User: A histidine on one loop of YcdX, a probable phosphatase from Bacillota, has a cluster of side chains from this minibinder gathered against it. What else forms the interface?

Target: MKKLLAGIHMQCYENAGRDQNTTNLIECMKHDKVRFVSHPDDDRTPLDYDRLVQAARDYHVALEVNNSSLIKKEKRVNCYDNYRTMLDLCQQYRVPITVSSDAHDPSGVGNFTLALELLEEIGFDEDLILTNDIDKLKSFIR

Starting binder: MKYVVIVNYKDDDGDRRVKVYEFDDDDSGDVKVTLHLVRDRNGEDILVMIVTDEDGDIFLFELDDPDVSYEIIEQ

Predicted complex (target, then binder):
Amino acid sequence: MKKLLAGIHMQCYENAGRDQNTTNLIECMKHDKVRFVSHPDDDRTPLDYDRLVQAARDYHVALEVNNSSLIKKEKRVNCYDNYRTMLDLCQQYRVPITVSSDAHDPSGVGNFTLALELLEEIGFDEDLILTNDIDKLKSFIR
Amino acid sequence: MKYVVIVNYKDDDGDRRVKVYEFDDDDSGDVKVTLHLVRDRNGEDILVMIVTDEDGDIFLFELDDPDVSYEIIEQ
């Protein structure tokens, strides 16, 4: 394993309403160290996904699909529908995603079942899943 | 709720290193630790731990590496 020198700024701001939350997150994407946005799925900090996904394309940022959010949906408000919206847009704008889970997920280490079922249900383009190729993933986060 | 992840690994020089990451489960801090299902060069599925530390630096640990081990502690 190698230490990778690159940065992510996963969430920058407290909830300031949908438009401002989206603007704040896009401003974070402009930093050259930011490569991922963590699980942008929770309506407690609502987002405009059309703006967000286009910014991710423009700033070379991938969007995370987090299985733990799908398990803990009462903590992540409306996350299933938000992910469907986000993923449709990611396919439209050709924005890559990652499939992840929280390291502390109580359902067990390495549970991705719900995220993979969602991607299959949508028929999501596997070429846009960065984690299908470790070399592509490593190159993206450099 | 706070968690601590302790990662034991060998660096590029072969020296044993320990990294300690403290983070909250509610996304309130800058440190993030996630697991990813990743396809390796042989087409095999492996687990990769990605850590973003408090400085925004990304560390990638391949968990099938026999030189890598980790422990997660709930505080």
């Amino acid at each position: 394993m190698k230490k990778l020198l690159a940065g992510i700024h996963m969430q920058c701001y407290e909830n300031a309403g949908r438009d401002q939350n989206t603007t704040n997150l896009i401003e974070c994407m402009k930093h050259d160290k930011v490569r991922f946005v963590s699980h942008p799925d929770d309506d407690r900090t609502p987002l405009d996904y059309d703006r967000l996904v286009q910014a991710a394309r423009d700033y070379h940022v991938a969007l995370e699909v987090n299985n733990s959010s799908l398990i803990k949906k009462e903590k992540r408000v409306n996350c299933y529908d938000n992910y469907r919206t986000m993923l449709d847009l990611c396919q439209q704008y050709r924005v890559p995603i990652t499939v992840s889970s929280d390291a502390h997920d109580p359902s067990g280490v390495g549970n991705f079942t719900l995220a993979l079922e969602l991607l299959e249900e949508i028929g999501f383009d596997e070429d846009l899943i960065l984690t299908n190729d470790i070399d592509k993933l490593k190159s993206f986060i450099r | 709720m706070k968690y601590v992840v302790i990662v034991n690994y060998k660096d590029d020089d072969g020296d044993r290193r320990v990294k300690v990451y403290e983070f909250d489960d509610d996304d309130s801090g800058d440190v993030k630790v996630t697991l990813h299902l990743v396809r390796d060069r042989n087409g095999e599925d492996i687990l990769v731990m990605i850590v973003t530390d408090e400085d925004g630096d990304i560390f990638l640990f391949e968990l099938d590496d026999p030189d890598v081990s980790y422990e997660i502690i709930e505080q």

Expert: That histidine is the target's H104, touched by binder Y3, F23, D25 and I72. The binder's third strand also runs along target S100 and S101 toward T131 and I134. All structures and effects here are model predictions, untested by experiment.

User: What does the binder loop substitution R41N do?

Expert: Predicted affinity is essentially unchanged, so the start remains the baseline. Asparagine gives up a salt bridge to target D135 but also removes a positive charge near K138, and these effects may cancel.

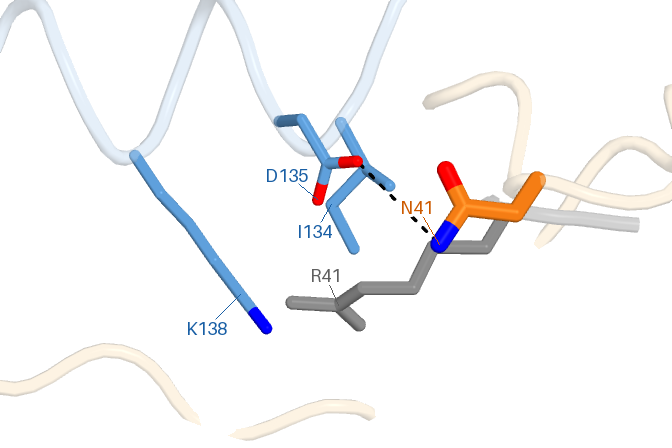
R41N beside target I134, D135 and K138, with the old side chain gray, the new one orange and target residues blue. Each close-up shows one of several predicted models, with close polar atoms joined by dashes; a bond that most other predictions lack is treated as absent in the text.

User: And K32R with H36L, on the third strand?

Expert: Predicted affinity increases, and both enter the baseline. Lysine touched target M10, whereas arginine lies against H9, hydrogen-bonds to S38 and forms a salt bridge with E64. Leucine keeps histidine's contact with S100 and adds T131 and L137, plausibly a better nonpolar fit. Either substitution could be responsible.

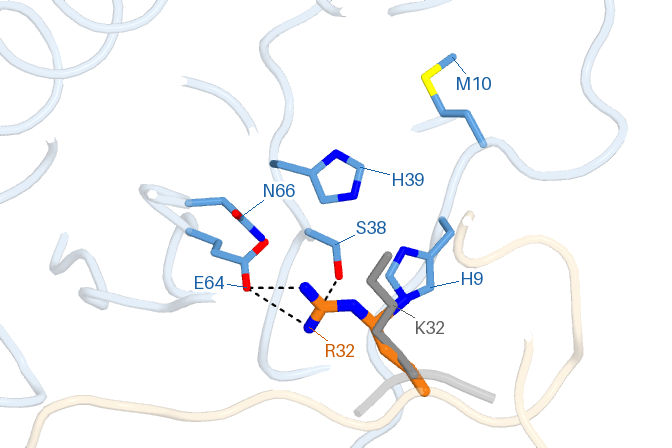
K32R near target H9, M10, S38 and E64.

User: What about Y3S, D25L and V33E?

Expert: The predicted loss is large, with no reliable binding arrangement. Binder Y3 and D25 touched target H104, and V33 touched A103. Removing a ring or putting charge against alanine could disrupt this patch.

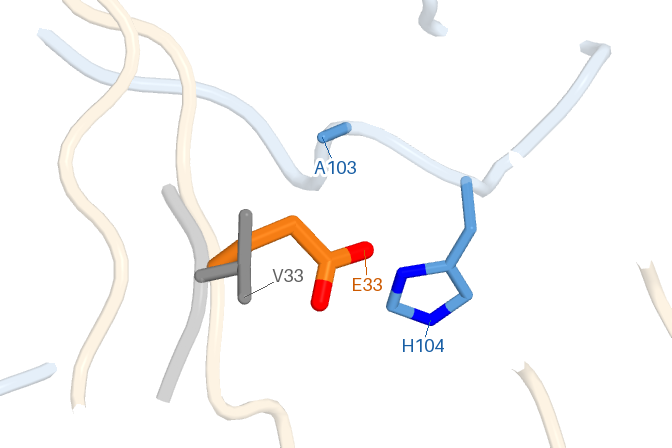
V33E with target A103 and H104.

User: How do R32K, L35N and L36S fare?

Expert: They are expected to reduce affinity. Lysine loses arginine's bonds to target S38 and E64, and asparagine loses V109. Serine trades leucine's packing for a hydrogen bond to V99's backbone, probably poor compensation.

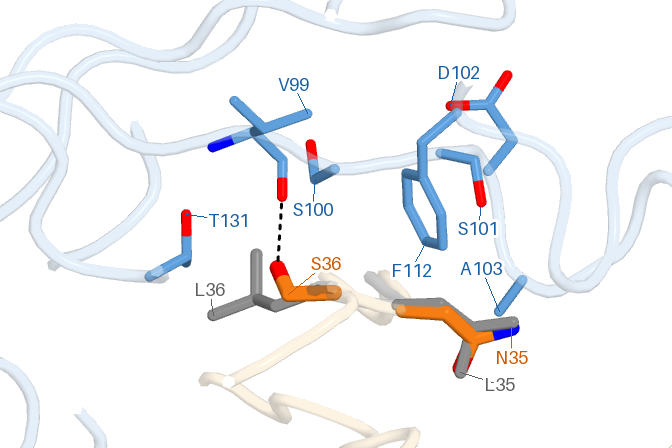
L35N and L36S near target V99, S101 and A103.

User: Suppose that strand takes T34P and R39K.

Expert: Predicted affinity decreases. Lysine preserves arginine's contacts, and position 34 only grazes the target either way. However, the binder shifts, losing its bonds to target H39 and E64. Proline, which lacks a backbone NH, may distort the strand.

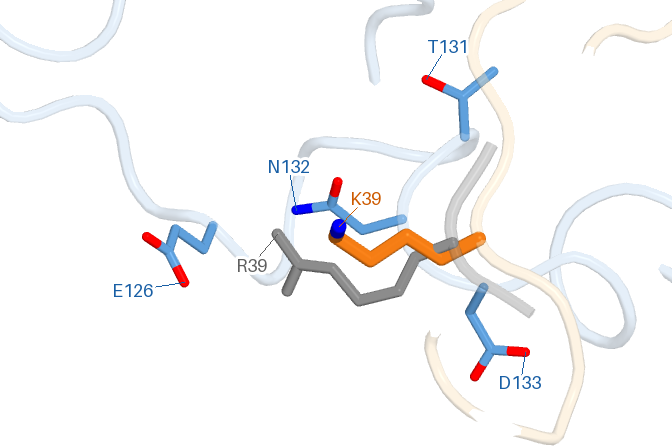
R39K beside target T131 and N132.

User: What happens with R32N and L36D?

Expert: This design is a poorer predicted binder. Asparagine loses arginine's contacts with target H9, S38 and E64. Aspartate hydrogen-bonds to S101 but leaves T131 and L137, and the binder moves.

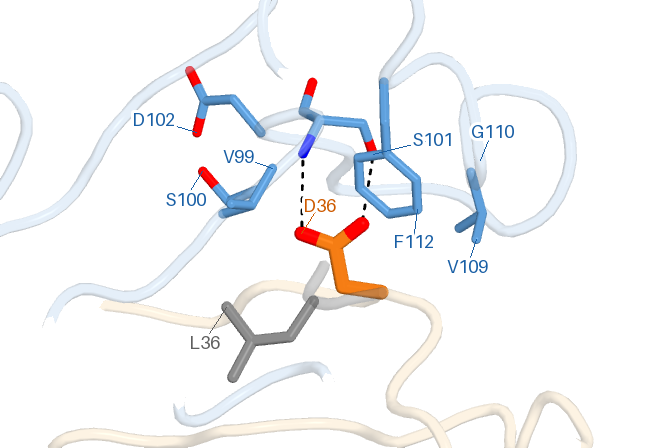
L36D near target S100, S101 and F112.

User: And R32E, L37N and, on the fifth strand, G56L?

Expert: Predicted affinity falls sharply, and no dependable complex emerges. Glutamate might repel target E64, asparagine replaces a leucine touching F112 and L116, and leucine may crowd the spot where glycine's backbone bonded to A6.

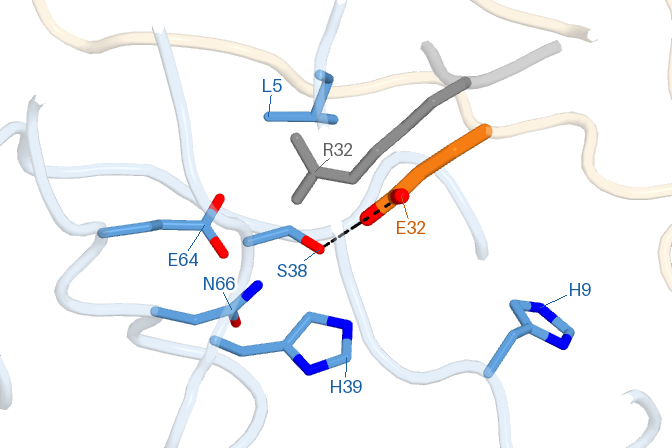
R32E with target H9, S38 and E64.

User: What of F23E, R39E and E62L?

Expert: They bring a large predicted loss and leave the binder's placement uncertain. Binder F23 lay against target H104, R39 against N132, and E62 formed a salt bridge with K138. The effects cannot be separated here.

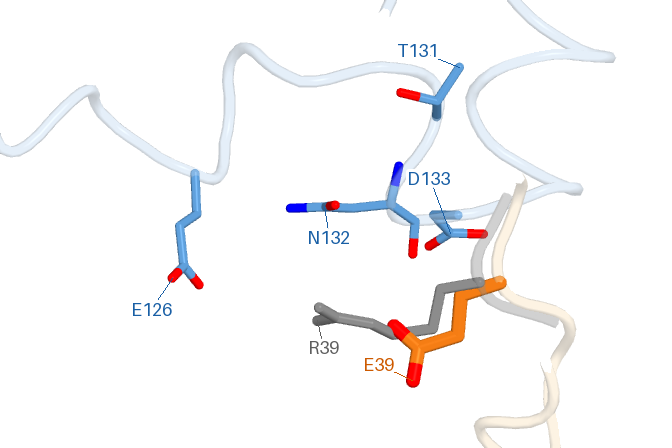
R39E with target T131, N132 and D133.

User: How does R32K do alongside G56D?

Expert: Predicted affinity drops. Lysine touches target L5 and H9 without arginine's bonds to S38 and E64, while aspartate loses glycine's backbone bond to A6. Either could matter.

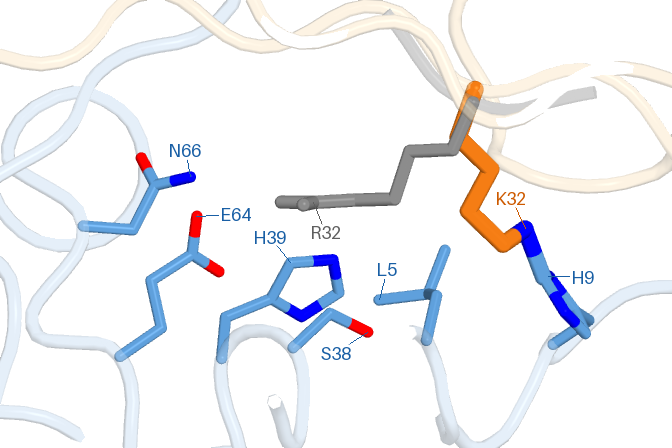
R32K near target L5, H9, S38 and E64.

User: And R39E alone?

Expert: It is expected to reduce affinity, though less than with F23E and E62L. Its backbone bonds to target T131 and I134 survive, but binder L37 loses L116 and its bond to T131. Nearby target E126 and D133 may disfavor the negative charge.

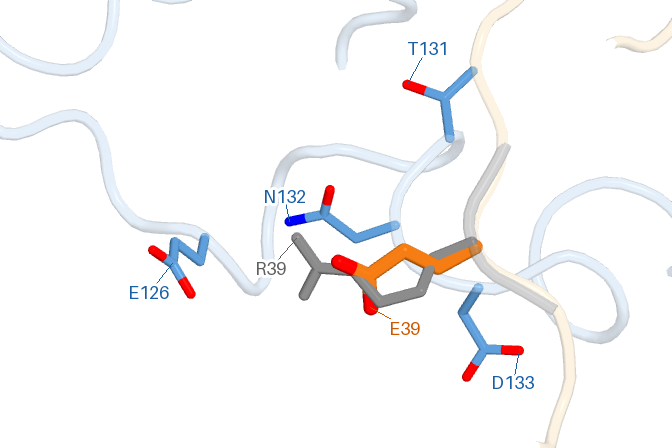
R39E near target E126, T131, N132 and D133.

User: What about its neighbor, with V38Y?

Expert: Predicted affinity decreases greatly, with no trustworthy placement of the binder. Valine sat against target T131 and I134, where tyrosine's ring is probably too bulky.

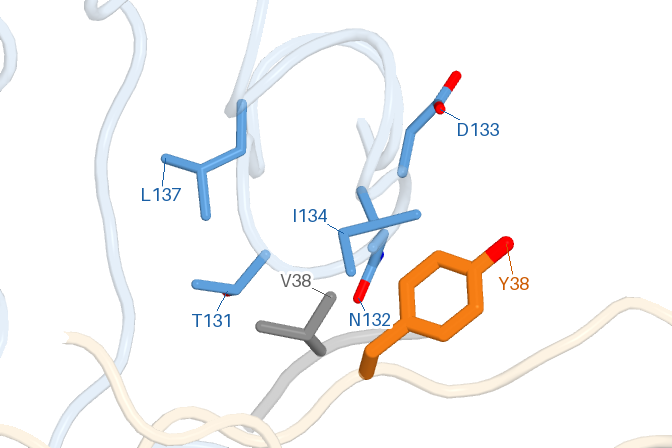
V38Y with target T131, I134 and L137.

User: What does I50R do on the fourth strand?

Expert: It gives a predicted gain and joins the baseline. Isoleucine made no consistent target contact, but arginine reaches F36, perhaps because its long chain can lie against the ring. Binder L37 gains contact with V99, and D55 bonds to K33. Binder R32 loses its E64 salt bridge, so that looks dispensable.

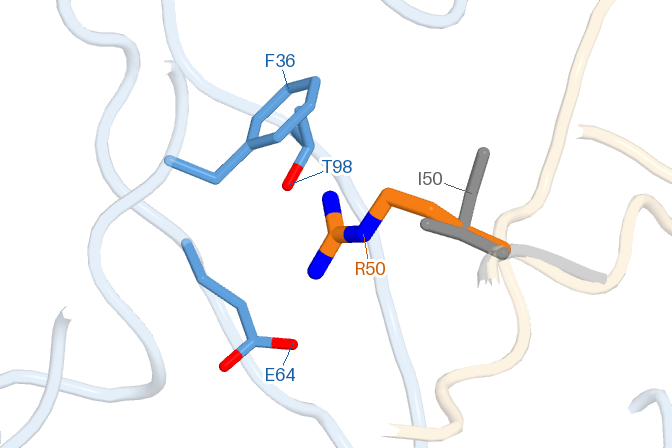
I50R near target F36, E64 and T98.

User: How about R32I, R39Q and E62L?

Expert: The result is a poorer predicted binder. Isoleucine still touches target H9 but loses arginine's hydrogen bond to it. Glutamine keeps position 39's contacts, while leucine gives up I134 and the K138 salt bridge. The lost polar bonds may explain the decline.

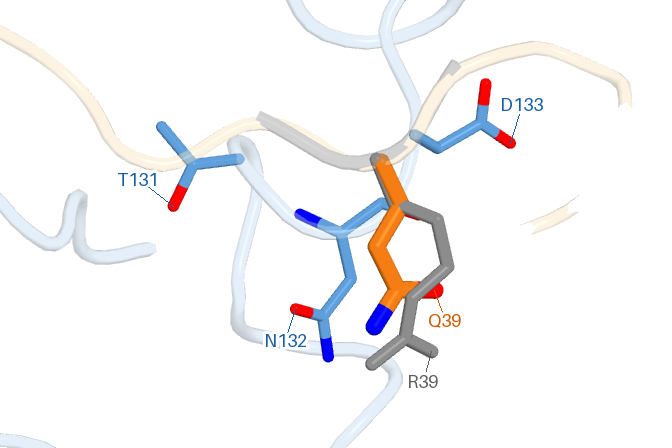
R39Q beside target T131, N132 and D133.

User: What if L36H restores the original histidine?

Expert: The predicted loss is large. Histidine touches target S100 and T131 but loses L137. It hydrogen-bonds to V99's backbone, while binder L37 loses its own backbone bond there. Along with the serine and aspartate designs, this suggests that position 36 suits a nonpolar side chain.

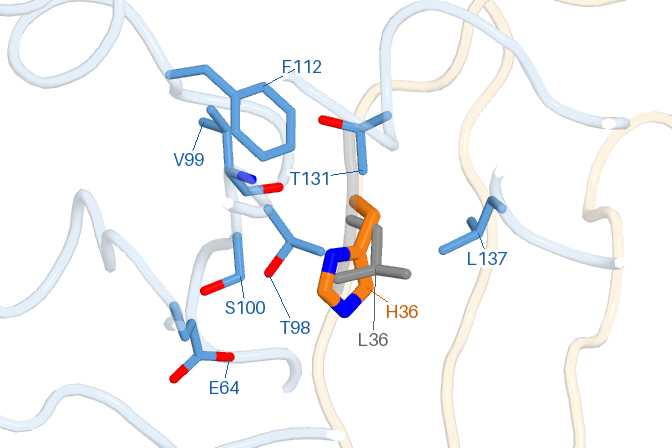
L36H near target V99, S100, T131 and L137.

User: And the loop substitutions D27K, D30E and D55S?

Expert: Predicted affinity decreases. Lysine loses aspartate's hydrogen bonds to target H9 and H39, the likeliest cause. Position 30 had little contact to lose, and serine retains the bond to K33.

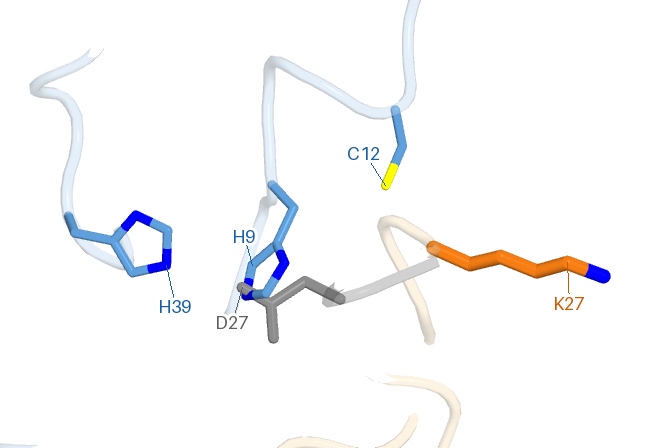
D27K near target H9, C12 and H39.

User: What about D12E, D27E and T52I?

Expert: Together they are expected to enhance affinity, and all enter the baseline. E27 lets go of target H9 but keeps the hydrogen bond to H39 and rests against it. I52 adds nonpolar contact with A6, where threonine had no stable partner. Position 12 stays off the interface. No substitution can be credited individually.

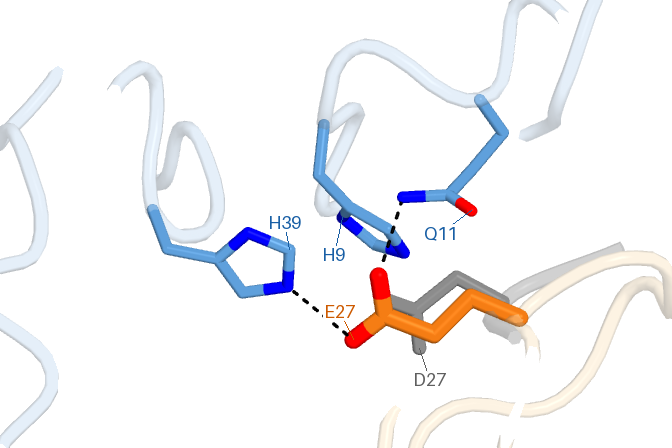
D27E near target H9, Q11 and H39.

User: How does L37I fare?

Expert: It is a much poorer predicted binder. Isoleucine keeps target V99 and F112 but loses L116 and the bond to T131, and binder F23 leaves H104. Branching closer to the backbone probably fits this hydrophobic patch less well.

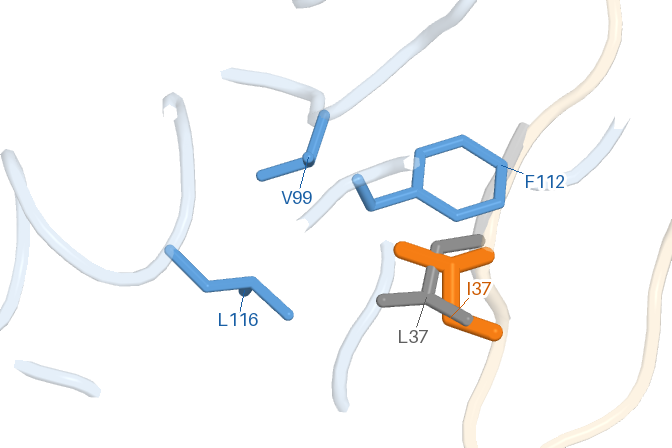
L37I with target V99, F112 and L116.

User: Which design is best overall?

Expert: The one combining K32R, H36L, I50R, D12E, D27E and T52I. Its predicted affinity is far above the start's, and its interface is modelled with confidence.

Sequence: MKYVVIVNYKDEDGDRRVKVYEFDDDESGDVRVTLLLVRDRNGEDILVMRVIDEDGDIFLFELDDPDVSYEIIEQ

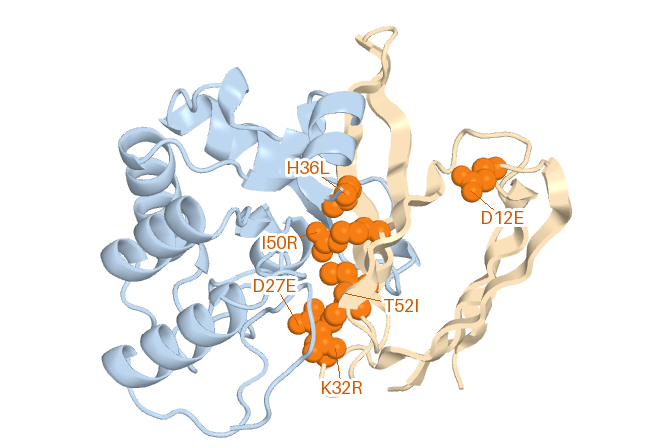
The final complex, with the target pale blue, the binder pale orange and side chains that differ from the start as orange spheres.

User: So what does this target want from a binder?

Expert: The predictions favor a strand whose backbone, at binder positions 35, 37 and 39, bonds to target S101, V99, T131 and I134. Single substitutions support leucine at 36, leucine at 37 against F112 and L116, compact valine at 38, arginine over glutamate at 39, and arginine at 50 against F36.

Combined substitutions more tentatively support leucine at 35, aromatics at 3 and 23 around H104, an acid at 27 for H39, isoleucine at 52 for A6, and glutamate at 62 for K138. Arginine stays at 32, although it makes no steady contact in the best design. The predictions disfavor polar residues at 36, branching near the backbone at 37, bulk at 38 and, possibly, proline within the binding strand.